Interviewer: How does a small helical binder cover a greasy patch with charged residues and exposed backbone at its edges? The site belongs to a transposase family protein from Streptomyces.

The target sequence is: MEEVVLRLKELLFPSIANMAVLSVDVSIAVVRVDAKCTTAGAACPERGAWSARVHSSYLRFPADVPTAGRRVVLELRVRRFRCGTTLCRRRTFVEQISGLIRRHGQRTERLRSTLAALGLALAGRAGARLATVLGVSVSRSTVLRLVNALPEPK

The starting minibinder is: SREEMMEGLRETMRLAVEDFDVAEREYYRARRAGDEEAAERAFGIMLGDVAIYMTALRHYRALQ

Folding the sequences together gives this model.
Amino acid sequence: MEEVVLRLKELLFPSIANMAVLSVDVSIAVVRVDAKCTTAGAACPERGAWSARVHSSYLRFPADVPTAGRRVVLELRVRRFRCGTTLCRRRTFVEQISGLIRRHGQRTERLRSTLAALGLALAGRAGARLATVLGVSVSRSTVLRLVNALPEPK
Amino acid sequence: SREEMMEGLRETMRLAVEDFDVAEREYYRARRAGDEEAAERAFGIMLGDVAIYMTALRHYRALQ
């Protein structure tokens, strides 16, 4: 039943465990992919305390790398868990999907990497123009910001 | 009829899987050949096939 969905999932989320594709909607200009993390719980980012107690959930809509002339948007269902350890000052925390999206990020990690590579190769304005031609709406200043955020020694 | 609709939905799902399999083979062939345009076309077809499959499945389950 889910064989083709699982194979598509591996292309959409390479090296990211525990993701499920819930639906795919293809329109003329946009592909929307509904997805969620399938783990029973998550580890609190402060000290790693595990929780399976869901406090709430909400939707995020990060942009992903365009394909076949269409923009790609992930409709990502995200859970907030209650942290139960007395050693952690957080009351709740949002599950983190490592390698897919940063906290509060508007773009997938692979889109960020693609835009940063374009900015490095072509200088920010040229990189932004090329990204726009390829179907990613992004400004010169955003491209420069992504390049400046690349990992570097501190 | 309900039975005819369910049979049609199963056939739709079967065909979507077959089409996906063809597109997936083309995707990997194109990637190995460095043909990014063909790979993107194939991936677009794969996306469409999954969309068809999941839509048909949803309707099929509603009729069960």
């Amino acid at each position: 039943m889910e064989e083709v969905v699982l194979r598509l999932k591996e292309l959409l989320f390479p090296s990211i465990a525990n993701m499920a594709v819930l639906s795919v909607d293809v329109s003329i200009a946009v592909v929307r992919v509904d997805a969620k993390c399938t783990t029973a719980g998550a580890a609190c980012p402060e000290r790693g305390a595990w929780s399976a107690r869901v406090h709430s959930s909400y939707l995020r809509f990060p942009a992903d790398v365009p394909t076949a002339g269409r923009r790609v948007v992930l409709e990502l269902r995200v859970r907030r868990f209650r942290c139960g350890t007395t050693l952690c000052r957080r009351r709740t925390f949002v599950e983190q999907i490592s390698g897919l999206i940063r906290r509060h990020g508007q773009r997938t990690e692979r889109l960020r990497s693609t835009l940063a590579a374009l900015g490095l190769a072509l200088a920010g304005r040229a990189g932004a123009r090329l990204a726009t031609v390829l179907g990613v709406s992004v400004s010169r200043s955003t491209v420069l910001r992504l390049v400046n955020a690349l990992p570097e020694p501190k | 009829s309900r039975e005819e609709m369910m049979e049609g939905l199963r056939e739709t799902m079967r065909l979507a899987v077959e089409d996906f399999d063809v597109a997936e083979r083309e995707y990997y062939r194109a990637r190995r050949a460095g043909d990014e345009e063909a790979a993107e076309r194939a991936f677009g077809i794969m996306l469409g096939d999954v969309a068809i499959y999941m839509t048909a499945l949803r309707h099929y389950r509603a009729l069960q």

Designer: Its first helix meets target V4 and L11, with binder D21 and E24 forming salt bridges to target R7. Its second lays nonpolar side chains across the target's helix, strands and a loop. All structures and binding effects here are computed estimates that only experiments could confirm.

Interviewer: Is E to M at position 40 of the binder likely to harm binding?

Designer: No, likely neutral, so the baseline, our best design so far, stays. On the second helix, E40 grazes target T67 and A68, while methionine packs against those, P66 and L134. Binder F43 loses target L8, which may offset the gain.

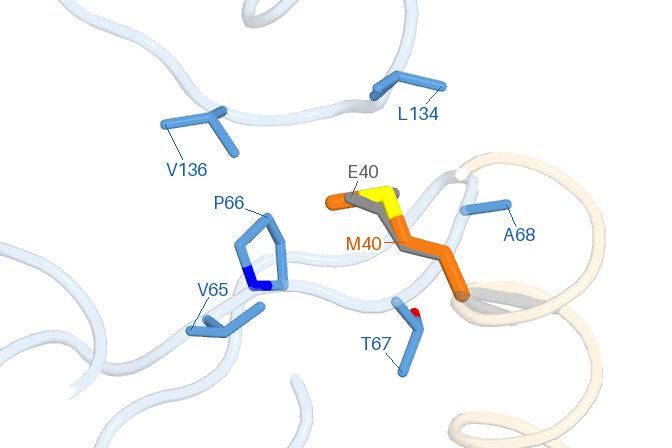
E to M at position 40 near target P66, T67, A68 and L134, with the old side chain gray, the new orange and target residues blue. The close-ups each come from a single predicted structure, whose polar contacts are dashed; the discussion ignores those that don't recur across predictions.

Interviewer: Does L to Y at position 47 help or hurt?

Designer: It is predicted to help, and becomes the baseline. This second-helix leucine touches target L8 and V31. Tyrosine keeps both and adds L12, V24, V33, T67 and V72, so it probably fills a hydrophobic hollow more completely. Target T67 also loses binder F43 but gains a backbone hydrogen bond with binder G44.

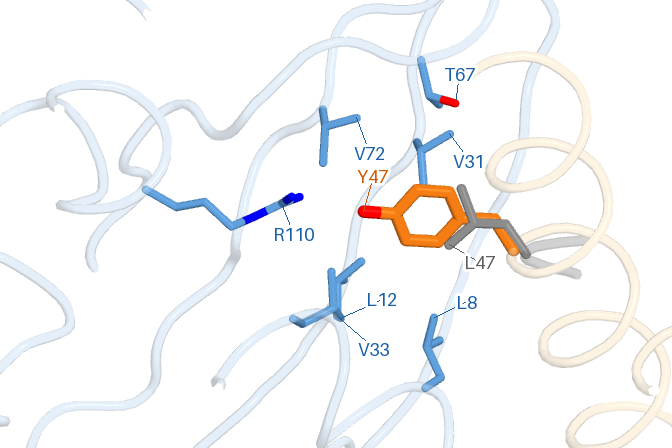
L to Y at position 47 among target L8, L12, V31, V33 and V72.

Interviewer: Is M to Q at position 54 harmful or helpful to the complex?

Designer: Harmful, by prediction. Further along that helix, methionine rests on target V5, L22 and S23. Glutamine retains V5 and S23 and hydrogen-bonds to the backbone of L22 and V24. Those bonds may not repay the cost of stripping water from an amide.

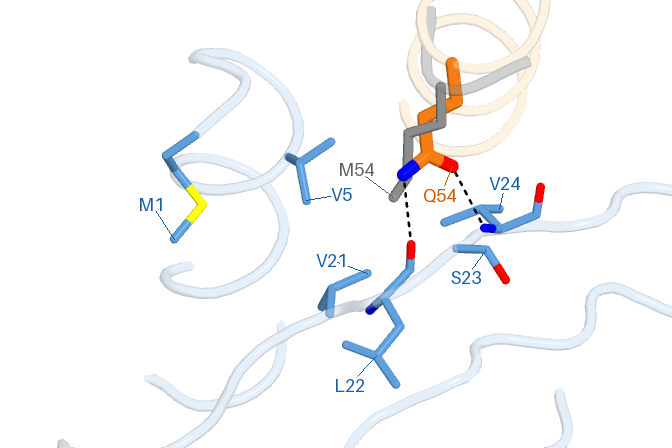
M to Q at position 54 beside target V5, L22, S23 and V24.

Interviewer: Is a variant with D to S at position 21, E to F at 24, Y to V at 47 and Y to F at 53 likely to be harmful?

Designer: Yes, likely very harmful, and no reliable binding arrangement emerges. It removes both acidic partners of target R7, shrinks the ring in the hollow, and alters Y53, which lay against target E2 and V4. No single mutation can be blamed.

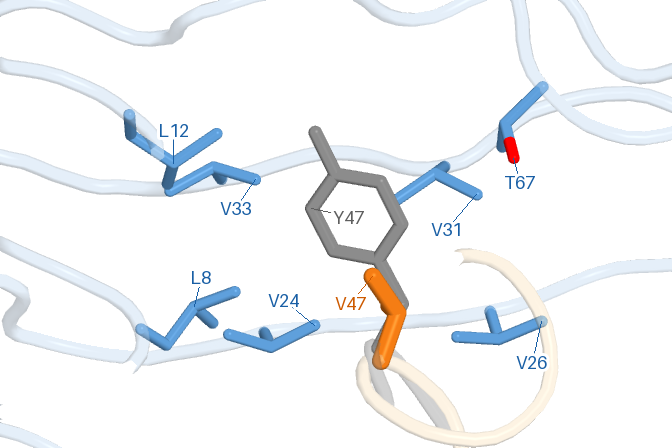
Y to V at position 47, placed on the baseline pose near target L8, L12 and V31.

Interviewer: Does M to I at position 54 help or hurt?

Designer: It is expected to hurt. Isoleucine keeps target V5 and S23 but loses L22. Being nonpolar seems insufficient here, and methionine's flexible, unbranched reach may matter too.

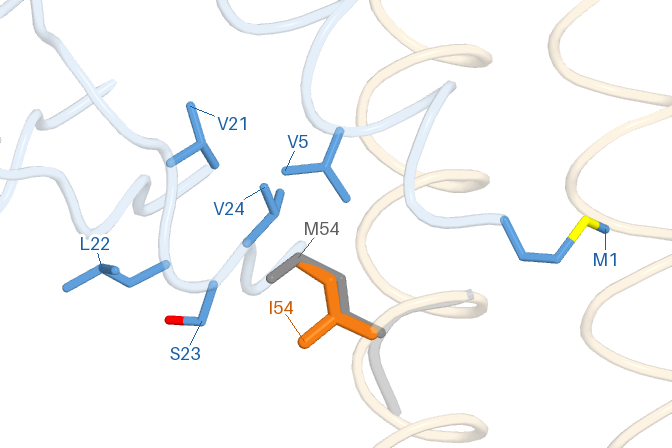
M to I at position 54 beside target V5, L22 and S23.

Interviewer: What about D to S at position 21, E to H at 40, Y to K at 47 and A to V at 51: harmful or helpful?

Designer: Very harmful in the prediction, which cannot place the binder with confidence. Lysine would bring charge into the hollow, valine could crowd target V24, and a salt bridge to target R7 goes. Histidine replaces a residue with a backbone hydrogen bond to target T67. These effects can't be separated.

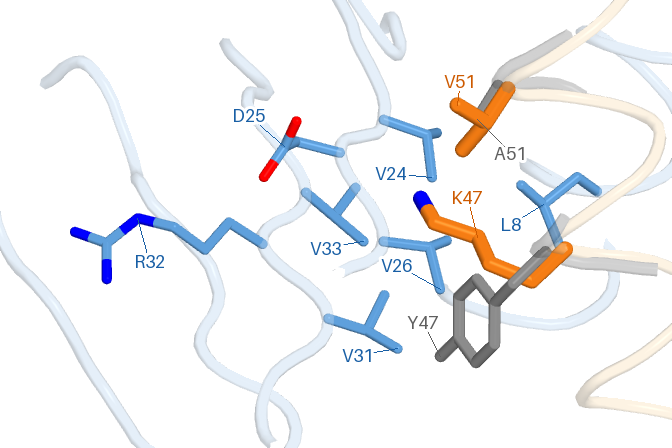
Y to K at position 47 and A to V at 51, placed on the baseline pose near target L8, V24 and V31.

Interviewer: Is V to K at position 50 likely to harm binding?

Designer: Yes, likely severely, leaving no dependable pose. This second-helix valine nestles among target V4, L8 and V24, where a long, charged side chain would presumably find little room and no compensating partner.

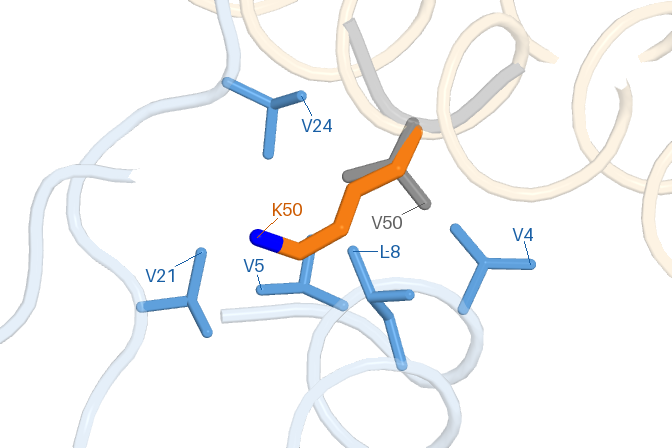
V to K at position 50, placed on the baseline pose near target V4, L8 and V24.

Interviewer: Does Y to F at position 47 help or hurt?

Designer: It hurts predicted binding badly, and the placement becomes uncertain. Only the hydroxyl is removed, yet the tyrosine shows no hydrogen bond to the target, so its contacts don't explain the loss.

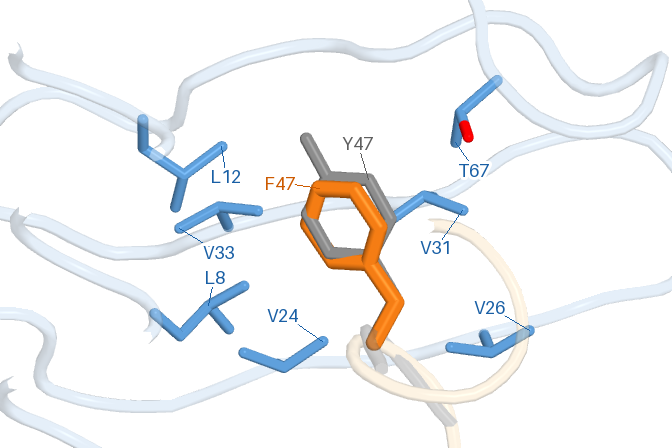
Y to F at position 47 among target L8, L12, V31 and T67.

Interviewer: Are G to I at position 44, Y to I at 47, M to E at 54 and L to K at 57 together harmful or helpful?

Designer: Strongly harmful, as modelled, with no trustworthy pose. The variant adds bulk beside target T67, removes the ring from the hollow, and puts charge against target V5. L57 only brushed target E2. Several of these could contribute.

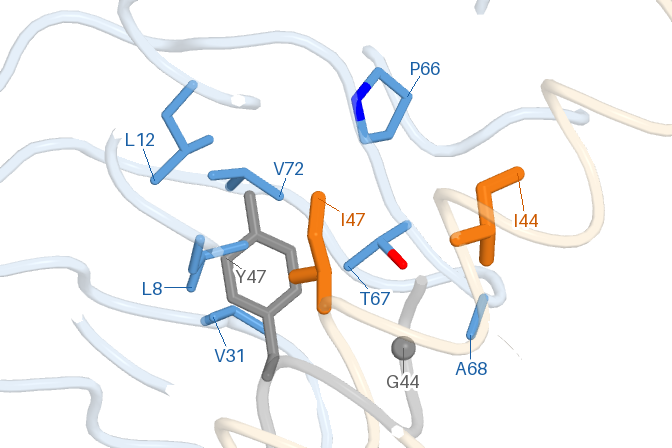
Y to I at position 47 and G to I at 44 near target L8, V31 and T67.

Interviewer: With Y47 now present, is E to M at position 40 likely to be harmful?

Designer: No, likely beneficial, and it becomes the baseline. Glutamate's backbone hydrogen bond with target T67 gives way to methionine packing on P66, T67 and L134, although binder G44 also loses its bond to T67. Nonpolar cover seems to suit this loop. The same mutation looked neutral earlier, so its value appears to depend on its neighbors.

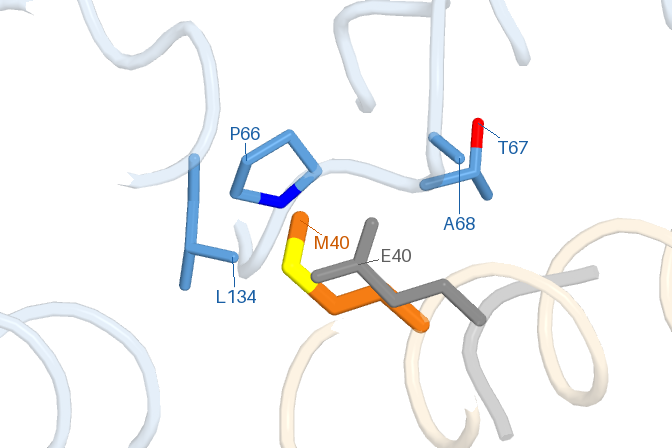
E to M at position 40 against target P66, T67 and L134.

Interviewer: Does F to Y at position 43 help or hurt?

Designer: It is predicted to hurt greatly. This second-helix phenylalanine contacts target L8, L11 and L12. Tyrosine hydrogen-bonds to target R110 and the L11 backbone, but of those leucines it packs only on L11. Satisfying the hydroxyl may pull the ring off the greasy surface.

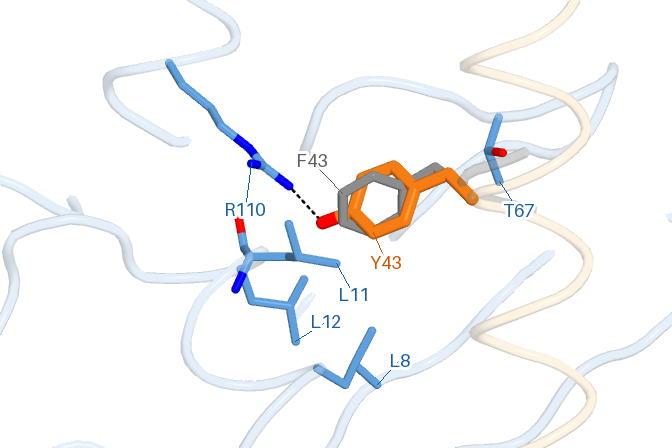
F to Y at position 43 near target L8, L11, L12 and R110.

Interviewer: Is combining D to E at position 21, Y to F at 27, Y to R at 28 and F to H at 43 harmful or helpful?

Designer: Predicted to be very harmful, without a convincing pose. Position 21 stays acidic, but Y27, Y28 and F43 all bordered target L11, Y28 only faintly. More polar surroundings for that leucine are one possible cause.

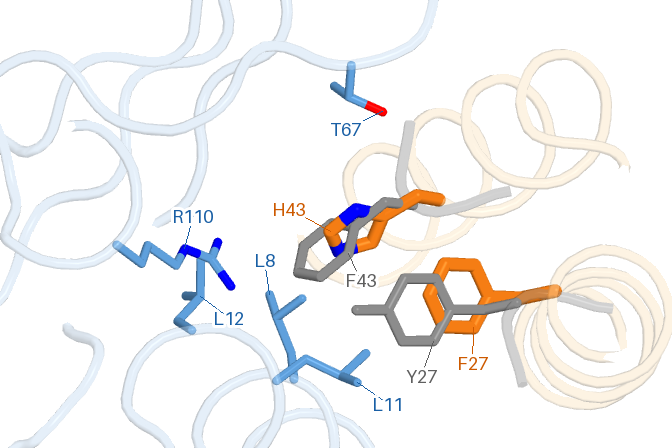
F to H at position 43 and Y to F at 27 near target L8, L11 and L12.

Interviewer: Are G to A at position 8, F to Y at 20, M to E at 40 and Y to I at 47 likely to harm binding?

Designer: Yes, likely by a wide margin. In the hollow, isoleucine reaches only target L8 and V31. Position 40 gives up target P66 and L134, and binder M46 loses target L11. Position 20 trades packing on target L8 for a hydrogen bond to its backbone, while position 8 makes no lasting contact. Binder Y53 gains target V5, but the overall loss of packing plausibly dominates.

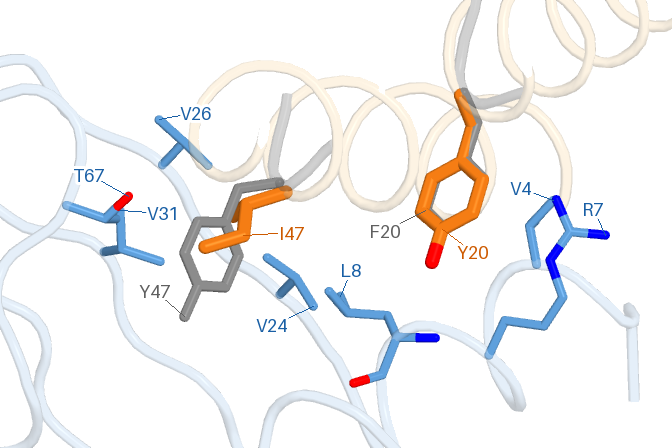
Y to I at position 47 and F to Y at 20 near target V4, R7, L8 and V31.

Interviewer: Do M to F at position 40, F to L at 43, G to R at 44 and Y to W at 47 help or hurt?

Designer: Together they are expected to hurt severely, and no clear pose results. All four face the target's leucines or the loop around T67. Three grow bulkier, so crowding is possible but unproven.

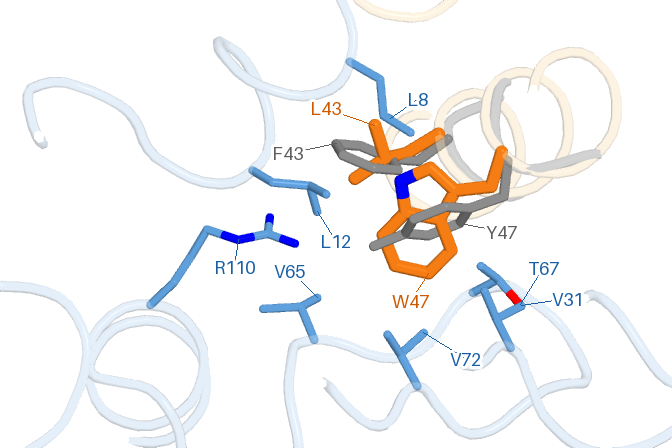
Y to W at position 47 and F to L at 43, placed on the baseline pose near target L8, L12 and T67.

Interviewer: Is M to R at position 5, with Y to L at 27, F to M at 43 and D to Q at 49, harmful or helpful?

Designer: Helpful, by prediction, and all four enter the baseline. L27 packs on target L11 as tyrosine did. M43 only skims target L8, L11, L12 and T67, where phenylalanine packed against the leucines. Positions 5 and 49 have no consistent target contact before or after. The contacts don't explain the gain, and no one mutation earns the credit.

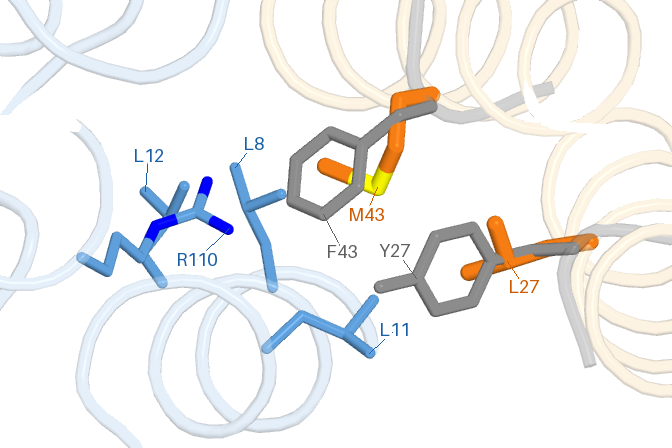
F to M at position 43 and Y to L at 27 near target L8, L11 and L12.

Interviewer: Is E to L at position 37 likely to be harmful?

Designer: No, likely neutral, so it isn't kept. Glutamate, early in the second helix, has no stable target contact. Leucine just brushes target A68 and L134 while binder M40 loses A68, perhaps an even exchange.

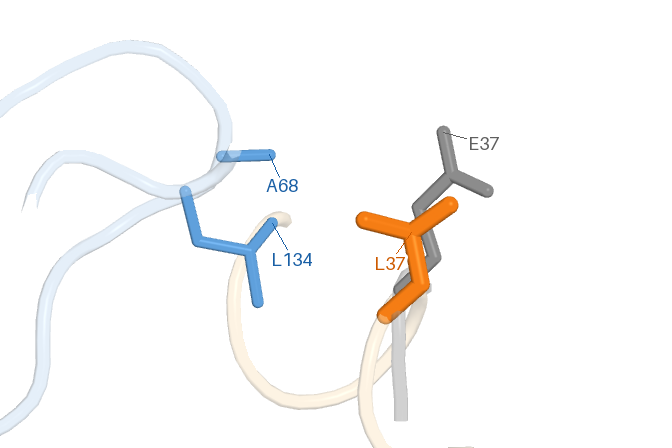
E to L at position 37 near target A68 and L134.

Interviewer: Does M to N at position 54 help or hurt?

Designer: It hurts the prediction sharply, with no reliable pose. Methionine was packing on target V5 and S23. Asparagine is shorter and polar, so it probably lacks both the reach and the nonpolar surface.

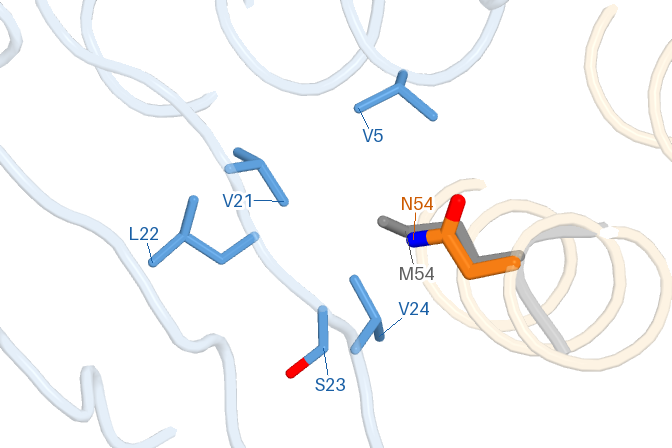
M to N at position 54, placed on the baseline pose near target V5 and S23.

Interviewer: Which design comes out best?

Designer: The one carrying R5, L27, M40, M43, Y47 and Q49. It is predicted to bind far better than the start, with a confidently modelled interface.

Its sequence is: SREERMEGLRETMRLAVEDFDVAERELYRARRAGDEEAAMRAMGIMYGQVAIYMTALRHYRALQ

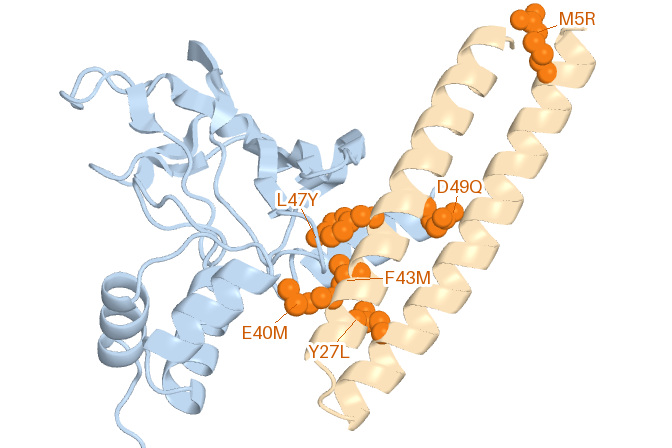
The final complex, with the target pale blue, the binder pale orange and side chains that differ from the start as orange spheres.

Interviewer: So what does this target want from a binder?

Designer: The predictions favor tyrosine at 47, in the hollow lined by target L8, L12, V24, V31, V33 and V72. Around it they favor compact, nonpolar V50, methionine at 54 against target V5, and methionine at 40 over target P66 to A68 and L134. Nonpolar residues at 20, 27 and 46 cover the target's helix. At the edges, binder D21 and E24 pair with target R7, and binder R61 with target E2, though none was varied alone.

The predictions disfavor charge at 50, amides or isoleucine at 54, tyrosine at 43, and even phenylalanine at 47. Above all, avoid giving up close nonpolar packing just to gain a hydrogen bond.